Researcher: The target is a NIPSNAP domain-containing protein from Xanthobacteraceae, possibly just one domain of it: MIVEERTYILHTYASVNEYLAIYASEGLPVQLEVLGGFLGYFSTEIGVQNQLVHLWGYENLEVRRERRAKLAQQPAWQACLKKIRPMIMTMENRIMIPTAFSPLPGALMHRADPS

The starting antibody Fv, with its heavy chain (HC) and light chain (LC) each numbered sequentially, is: VH: EVQLQESGPSLVKPSQTLSLTCSVTGDSVTRNFWSWIRKFPGNKLEYMGYIDVLGKAHYHPSLKSRISITRDTSKNQHYLQLSSVTTEDTATYYCANLAGKYWGEGTLVTVSA VL: DIVLTQSPATLSVTPGDSVSLSCRASQSISSSLHWYQQKSHESPRLLIKYADERLSGIPSRFSGSGSGTDFTLSINSVETEDFGMYFCQQTYSEPRTFGGGTKLEIK

Modelled complex:
């Protein structure tokens, strides 16, 4: 299992609250359906301003590649991107391996199935 | 462990408003996208709409003029209201999350004079 | 609205047979096609999402394939617990729509 950390920094003229309102309504539902494995979405209070950090779990890198390719094909995601991408100044990611004591949901080993 | 349960009247008269409640346990109503689906006699499924994490509702265009989906975060419930019902609204109504992983048991609602 | 046409409407088989259920979309929906099972007196159960991704806990005898307009759910060696209704659903374009269903029944 892997965890992807994605870090965005918005332009100084962009509003984090406006970004989050658009994303939560229009982008997040698509990503939850396509990607699964959502762990959290954070705004930075102290540190780099206008920074967002979000975490996603996948079984492996191949599953991540396939799901992100499917995400890119979704019209609703493309529409959301047209609104939020101009707000984003930089994007970075990290692929991390959870330790055995990480308190992750059991579902993270499988795309969209824990019950 | 997420569980959904529909509740409401099983019989509604034409022109009245159908009102259903979905009770959510094992998750917060604010942490998911909650939807309503109905199954007509003859096994036809219709997706009705959903409520997003900000509390904004998104509706099937054919129902937009008479549907309302809302939530109550303190009770951990979300609601369906369908106004001006006719016998054609007779169906089993399900609540589910948007991704379709969790479903309620369904409740049959009959619209009859 | 995108129309999903499922065929056959009914499929009668003996346990142990392998079967394929068809779902055809009225326009391309890429891979945004999902398969549900609904047994008598039960709620729908999601089996396959995005054409070919089997959910955890779903037996490996279920598989999905297809892209664009033509999609298939395959069941290799049907078991007695598999009898019931099967529905496809598209989420490519609003409104989300379901197919008319295929009933899988014992011969």
């Amino acid at each position: 299992m892997i965890v992807e950390e994605r870090t965005y920094i918005l332009h100084t003229y962009a509003s984090v609250n406006e970004y989050l309102a658009i994303y939560a309504s229009e982008g997040l539902p698509v990503q939850l359906e396509v990607l699964g494995g959502f762990l959290g979405y954070f705004s930075t209070e102290i540190g780099v301003q206008n920074q967002l950090v979000h975490l996603w779990g996948y079984e492996n890198l191949e599953v991540r590649r396939e799901r992100r390719a499917k995400l890119a094909q979704q019209p609703a995601w493309q529409a959301c991107l047209k609104k939020i991408r101009p707000m984003i100044m930089t994007m970075e990611n990290r692929i991390m391996i959870p330790t055995a004591f990480s308190p992750l949901p059991g579902a993270l080993m499988h795309r969209a199935d824990p019950s | 462990e997420v569980q959904l349960q529909e509740s409401g009247p099983s019989l509604v008269k034409p022109s009245q408003t159908l009102s259903l409640t979905c009770s959510v346990t094992g998750d917060s109503v604010t942490r998911n996208f909650w939807s309503w689906i109905r199954k007509f006699p003859g096994n036809k499924l219709e997706y009705m709409g959903y409520i997003d994490v900000l509390g904004k509702a998104h509706y099937h265009p054919s129902l937009k003029s008479r549907i309302s989906i809302t939530r109550d975060t303190s009770k951990n419930q979300h609601y369906l209201q369908l106004s001006s019902v006719t016998t054609e609204d007779t169906a089993t109504y399900y609540c589910a999350n948007l991704a379709g992983k969790y479903w309620g048991e369904g409740t049959l609602v009959t619209v009859s004079a | 609205d995108i129309v999903l046409t499922q065929s056959p409407a009914t499929l009668s088989v003996t346990p142990g047979d392998s079967v394929s259920l068809s779902c055809r979309a009225s326009q391309s929906i890429s891979s945004s096609l999902h398969w549900y099972q609904q047994k008598s007196h039960e709620s729908p159960r999601l089996l396959i999402k995005y054409a070919d991704e089997r959910l955890s806990g779903i037996p490996s005898r279920f598989s999905g394939s297809g892209s664009g307009t033509d999609f298939t759910l395959s069941i290799n060696s049907v078991e007695t617990e598999d009898f019931g209704m099967y529905f496809c659903q598209q989420t490519y374009s609003e409104p989300r729509t379901f197919g008319g269903g295929t009933k899988l029944e014992i011969k």

Modeller: Every structure and every change in binding here comes from prediction rather than measurement.

Researcher: Would HC L54I leave the antibody binding any differently from the starting design?

Modeller: Yes, it is predicted to bind more weakly. The leucine, in CDR-H2, rests against the target's helical residues A21 and A24, whereas isoleucine lies against S25 instead. Branching closer to the backbone probably makes a poorer fit to the small alanines. The start remains the working design.

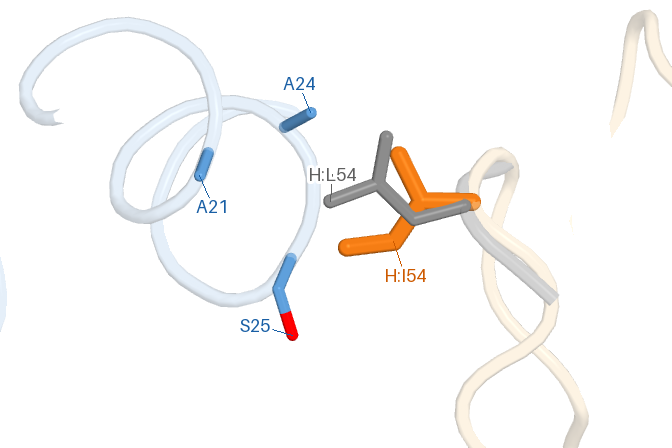
HC L54I beside target A21, A24 and S25, with the old side chain gray, the new one orange and the target's residues blue. In every panel, a dashed line is a polar contact in that particular model; the text counts only contacts that most of the models share.

Researcher: What does HC F33L/LC S32I do to binding?

Modeller: It greatly weakens predicted binding, and the candidate has no reliable pose. HC F33, in CDR-H1, covers the target's nonpolar L28, P29 and L32, while LC S32, in CDR-L1, hydrogen-bonds to target Q74. Leucine offers less surface and isoleucine has no hydroxyl, so either could be responsible.

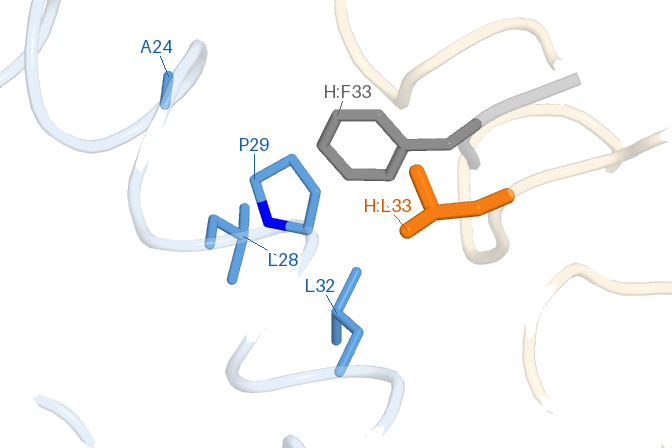
HC F33L with target A24, L28, P29 and L32.

Researcher: My colleague thinks LC E53Y binds more poorly than the working design. Is that true?

Modeller: Yes, far more poorly in the prediction, which leaves the docking uncertain. This CDR-L2 glutamate only grazes the target's R67 and K70. Its negative charge may still suit those basic neighbours better than a bulky neutral ring does.

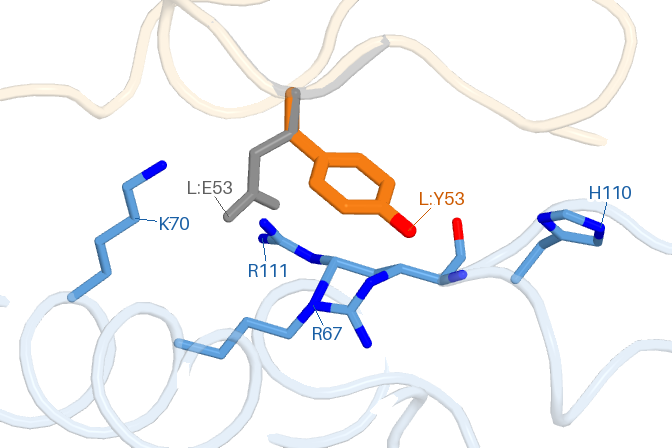
LC E53Y, laid onto the working design's pose, near target R67, K70, H110 and R111.

Researcher: Would HC L54V/L98V change how the antibody binds?

Modeller: Yes, computed binding is much weaker, with no trustworthy placement. In the working design, HC L54 meets target A21 and A24, and HC L98 in CDR-H3 leans on target E33. The shorter valines may fail to reach, but I cannot separate their effects.

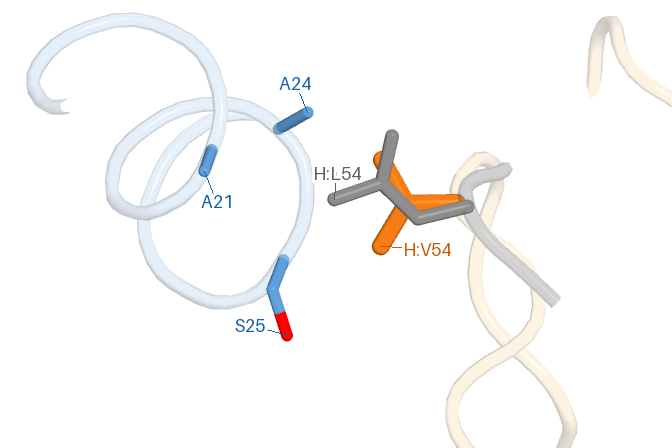
HC L54V, laid onto the working design's pose, beside target A21, A24 and S25.

Researcher: What is the effect of LC E53W?

Modeller: Predicted binding falls sharply, and the complex is again uncertain. Like tyrosine, tryptophan removes the acid near target R67 and K70 and adds bulk. Lost charge or crowding could explain both results.

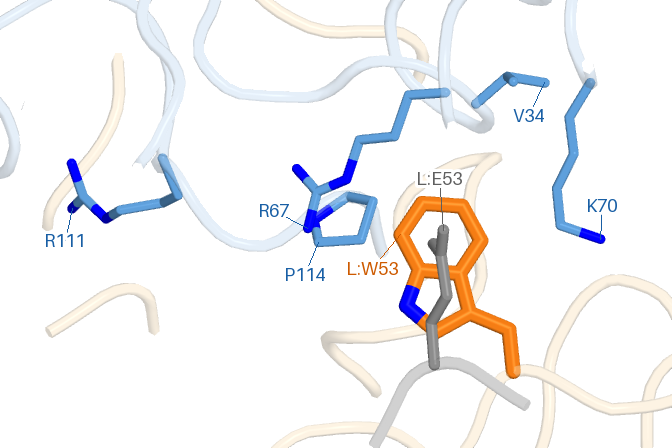
LC E53W among target V34, R67, K70, R111 and P114.

Researcher: Is my colleague right that LC Y92E is a poorer binder than the working design?

Modeller: Yes, it is expected to be much poorer, and no dependable pose emerges. The CDR-L3 tyrosine lies against target P75. Glutamate would put a charge beside that nonpolar ring, which may be costly because proline offers it no partner.

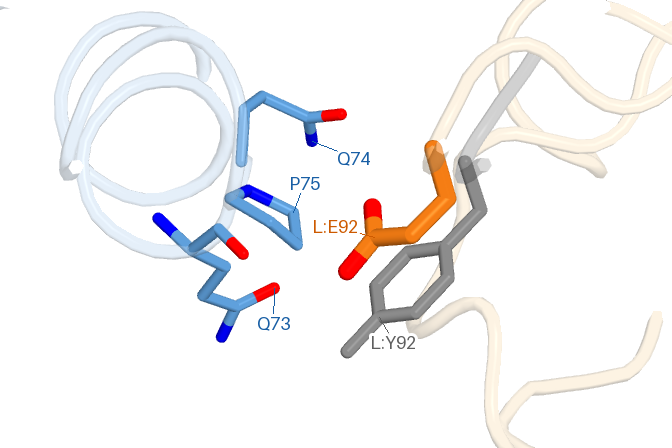
LC Y92E near target Q73, Q74 and P75.

Researcher: Would HC Y50M/LC S31W bind any differently?

Modeller: Yes, more weakly, according to the model. HC Y50 in CDR-H2 just brushes target S25 and P29, and methionine makes no consistent contact. LC S31 in CDR-L1 skims target K70 and Q73, and tryptophan settles against both. That added contact does not bring a net gain, though either replacement could cause the decline.

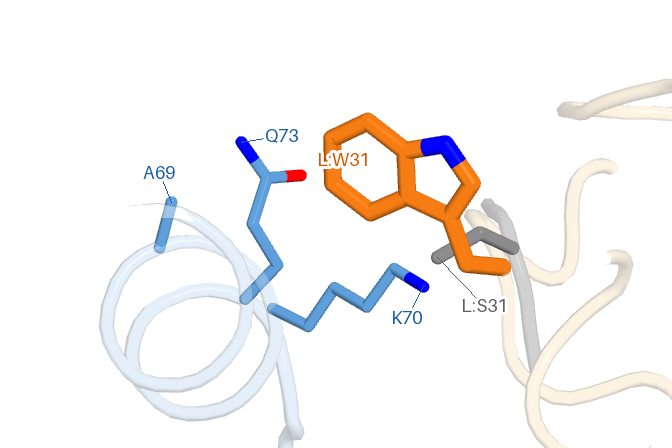
LC S31W with target A69, K70 and Q73.

Researcher: What does LC K49Q do?

Modeller: It weakens predicted binding greatly and leaves the pose in doubt. Although it is a framework residue, this lysine hydrogen-bonds to the backbone of target E33. Glutamine can donate hydrogen bonds too, so I infer that lysine's reach or positive charge matters.

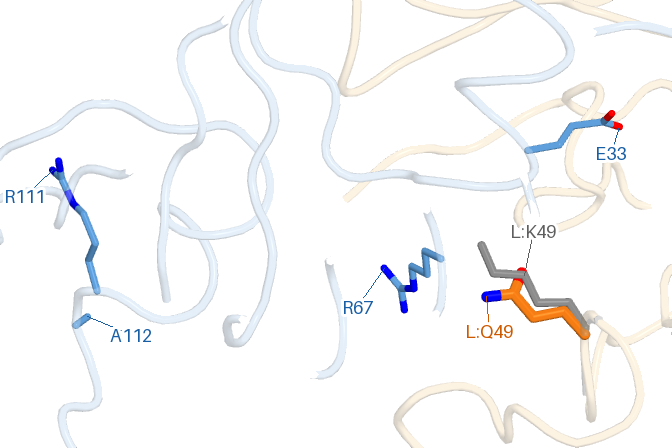
LC K49Q near target E33, R67, R111 and A112.

Researcher: My colleague expects HC F33Y/LC S56R to bind more poorly than the working design. Does it?

Modeller: No, it is predicted to bind more strongly. HC Y33 keeps the ring against target P29 and L32, gives up L28, and gains a hydrogen bond to the backbone of target A24. In CDR-L2, LC S56 touches and hydrogen-bonds to target D113, whereas arginine lies against target A107 and bonds to its backbone. Either new interaction might supply the gain. The pair is carried forward in the new working design.

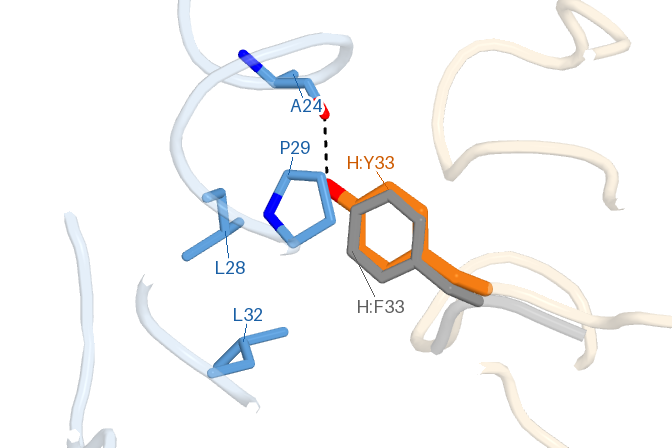
HC F33Y with target A24, L28, P29 and L32.

Researcher: Would LC K49D/E53P bind differently from that working design?

Modeller: Yes, far more weakly in the prediction, with no convincing pose. LC K49 bonds to the backbone of target E33, and LC E53 now forms a salt bridge with target R67. Aspartate would put a negative charge near target E33, while proline removes the bridging acid and constrains the loop. Both are plausible causes.

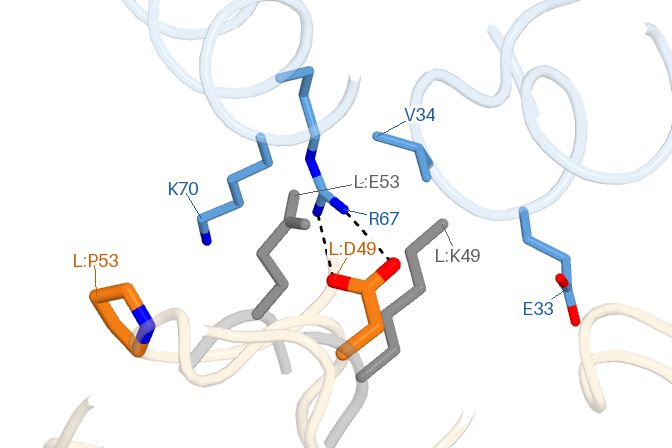
LC K49D/E53P near target E33, V34, R67 and K70.

Researcher: What happens to binding with HC D52G/LC S32D?

Modeller: The model has it dropping steeply and cannot place the antibody with confidence. HC D52 in CDR-H2 touches and hydrogen-bonds to target S25, and glycine has no side chain to do so. At LC 32, a charged acceptor replaces the serine that bonds to target Q74. Both polar contacts are at risk, and their shares are unknown.

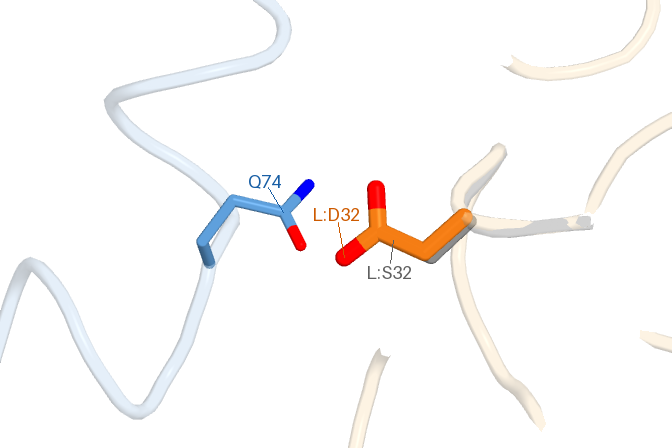
LC S32D, laid onto the working design's pose, beside target Q74.

Researcher: Is it true, as my colleague thinks, that LC Y50K binds more poorly?

Modeller: Yes, the prediction agrees. This CDR-L2 tyrosine rests on target E33, V34 and K70, and its backbone hydrogen-bonds to K70. Lysine keeps contact with V34 and bonds to the backbones of E33 and V34, but brings its positive charge close to target R67.

The pose shifts as well. LC T91 gains a hydrogen bond to target E33, and LC Y92 bonds to the backbone of target Q73 and touches Q74, but LC D52 loses its salt bridge with target K70. Repulsion and the lost bridge and ring contacts seem to outweigh the new bonds.

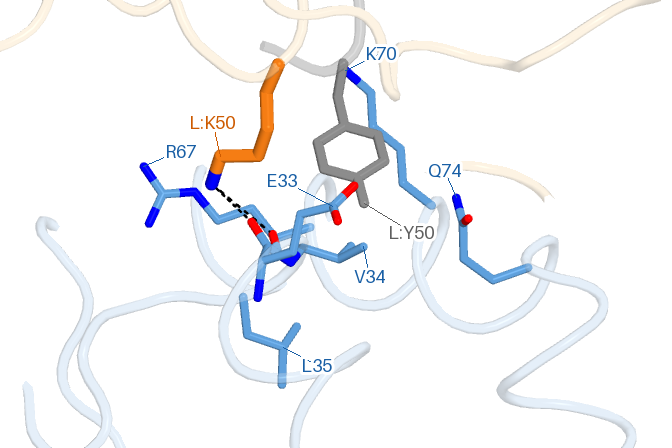
LC Y50K among target E33, V34, L35, R67, K70 and Q74.

Researcher: Would HC D52Q make any difference?

Modeller: Yes, it is computed to bind much more weakly. Glutamine still touches target S25, but its hydrogen bond now goes to that residue's backbone. Elsewhere, HC L54 loses contact with target A21, and LC Y50 loses its backbone bond to target K70. The longer side chain may disturb how both chains sit.

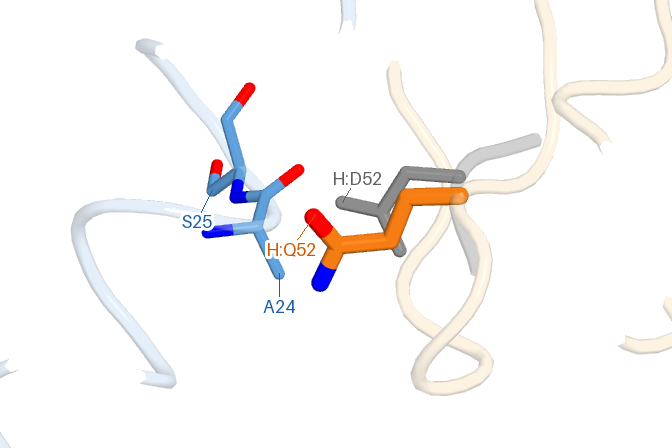
HC D52Q beside target A24 and S25.

Researcher: What does HC A99K do to binding?

Modeller: It cuts predicted binding severely, and the pose becomes unreliable. This CDR-H3 alanine makes only glancing contact with target E33. Lysine would complement that acid in charge, so a lack of room is one possible explanation, though the contacts do not establish it.

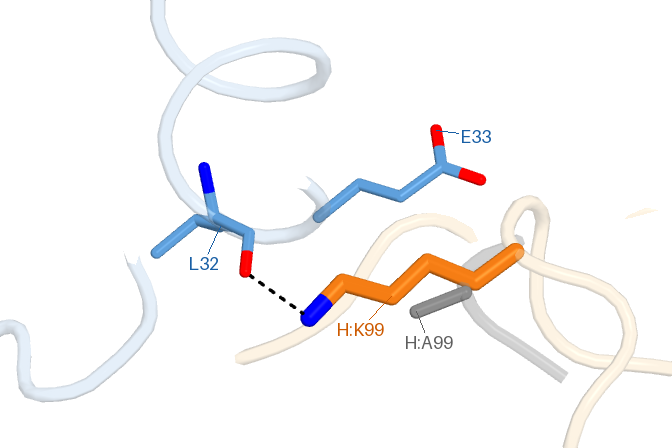
HC A99K near target L32 and E33.

Researcher: My colleague suspects that HC H58K binds more poorly than the working design. Do you agree?

Modeller: No, modelled binding is stronger. The CDR-H2 histidine only skims target S25, and lysine skims S25 and E26. Such light contacts explain little, although attraction to the acidic E26 may help. The lysine joins the working design.

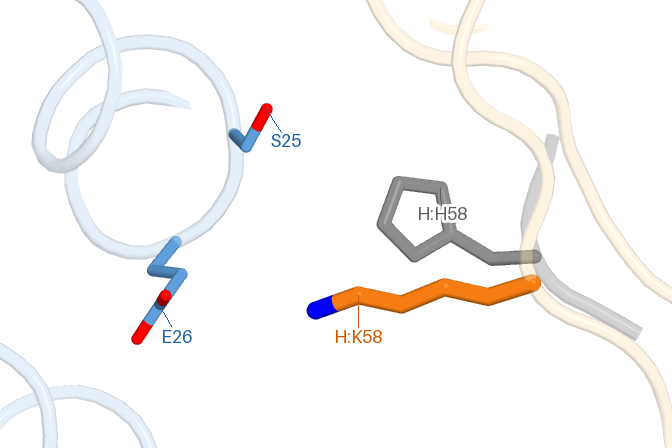
HC H58K near target S25 and E26.

Researcher: Would HC Y33W/LC S32I alter binding?

Modeller: Yes, it is predicted to be far weaker, with no credible docking. Tryptophan removes the HC Y33 hydroxyl near the backbone of target A24 and enlarges the ring over P29 and L32. Isoleucine removes the LC S32 hydroxyl that bonds to target Q74. This candidate alone cannot tell those effects apart.

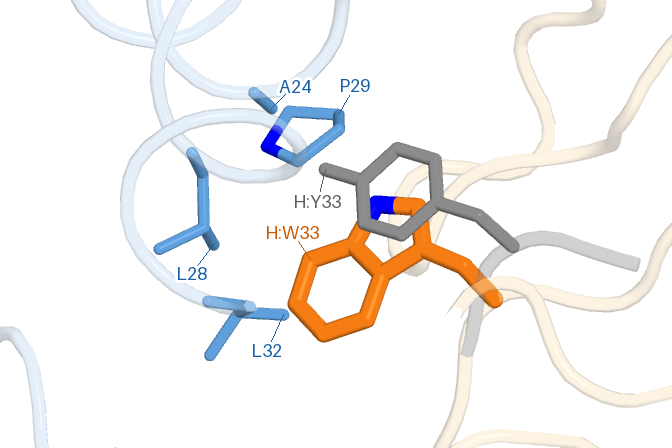
HC Y33W from the paired replacement, with target A24, L28, P29 and L32.

Researcher: What does HC Y33W do by itself?

Modeller: It also weakens predicted binding greatly. Tryptophan covers target L28, P29 and L32 but lacks the hydrogen bond to A24. HC D52 also stops resting against target S25, and LC K49 loses its bond to the backbone of target E33, suggesting that the larger ring disturbs the fit. This replacement could suffice to explain the previous result, so the effect of LC S32I remains unknown.

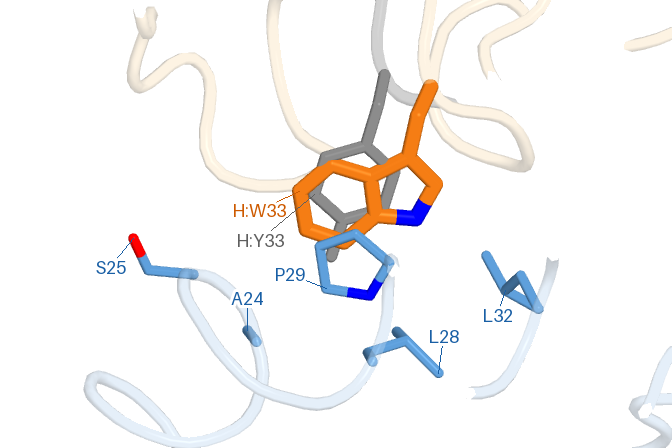
HC Y33W alone, with target A24, S25, L28, P29 and L32.

Researcher: Is my colleague right that LC Y92S binds more poorly than the working design?

Modeller: No, it is expected to bind more strongly. Serine keeps the contact with target P75 and adds a backbone-to-backbone hydrogen bond with target A76. The pose shifts: HC Y33 gains contact with target A24, HC L98 meets target P29, and HC Y50 bonds to the backbone of target S25. In exchange, HC Y33 leaves target L32, HC V53 leaves target A24, and HC D52 loses its hydrogen bond to target S25.

A small neutral residue may let the loop approach more closely, without the charge that glutamate brings. The serine is carried forward.

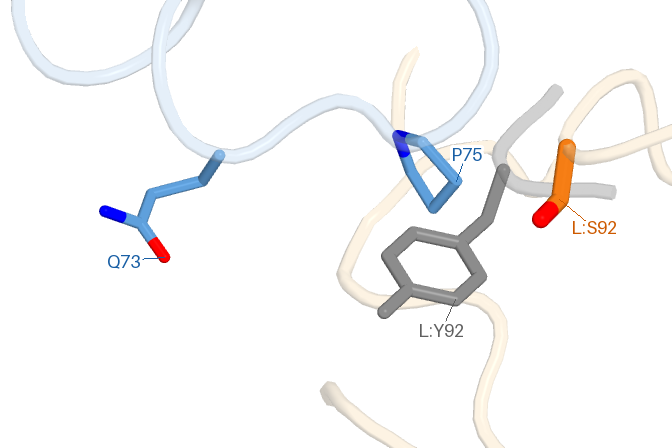
LC Y92S beside target Q73 and P75.

Researcher: Which design comes out best overall?

Modeller: The one combining HC F33Y/H58K with LC S56R/Y92S. It is predicted to bind far more strongly than the start, with a confidently modelled interface. Its sequence is: VH: EVQLQESGPSLVKPSQTLSLTCSVTGDSVTRNYWSWIRKFPGNKLEYMGYIDVLGKAKYHPSLKSRISITRDTSKNQHYLQLSSVTTEDTATYYCANLAGKYWGEGTLVTVSA VL: DIVLTQSPATLSVTPGDSVSLSCRASQSISSSLHWYQQKSHESPRLLIKYADERLRGIPSRFSGSGSGTDFTLSINSVETEDFGMYFCQQTSSEPRTFGGGTKLEIK

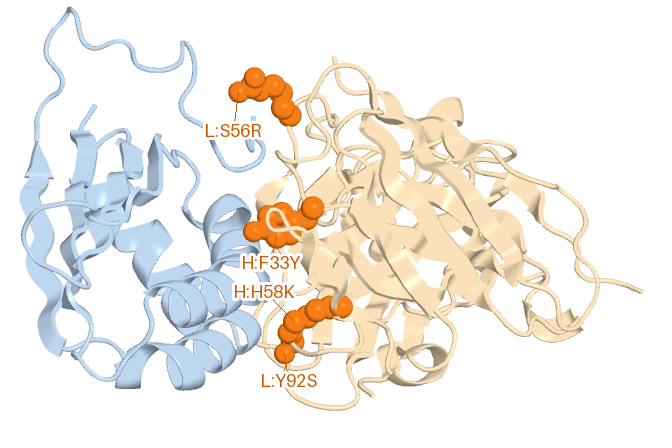
The whole final complex, with the target pale blue, the binder pale orange and the side chains that differ from the start as orange spheres.

Researcher: What does this target want from a binder?

Modeller: Along the target's helical stretch from A24 to P29, the predictions favor a close fit. Tyrosine at HC 33 supplies a ring and a hydrogen bond to the target's backbone, though its gain comes paired with LC S56R, which has no notable contact in the final complex. HC L54 rests on target A24, HC L98 on P29, and HC Y50 and D52 meet S25. HC K58 now forms a salt bridge with target E26, despite the like-charged target K83 nearby.

Around target E33, V34 and K70, they favor complementary charges beside an aromatic ring: LC K49 pairing with E33, LC D52 with K70, and LC Y50 covering V34. They also favor keeping the acid at LC 53 and the small alanine at HC 99. From target Q73 to A76, small polar residues suit the final model, with serines at LC 30, 31, 32 and 92 all making hydrogen bonds.

The predictions argue against extra bulk at HC 33, 52 and 99, isoleucine at HC 54, and large aromatics at LC 53. They also disfavor giving up the lysine at LC 49, a positive charge at LC 50 near target R67, and an acid at LC 92 beside target P75.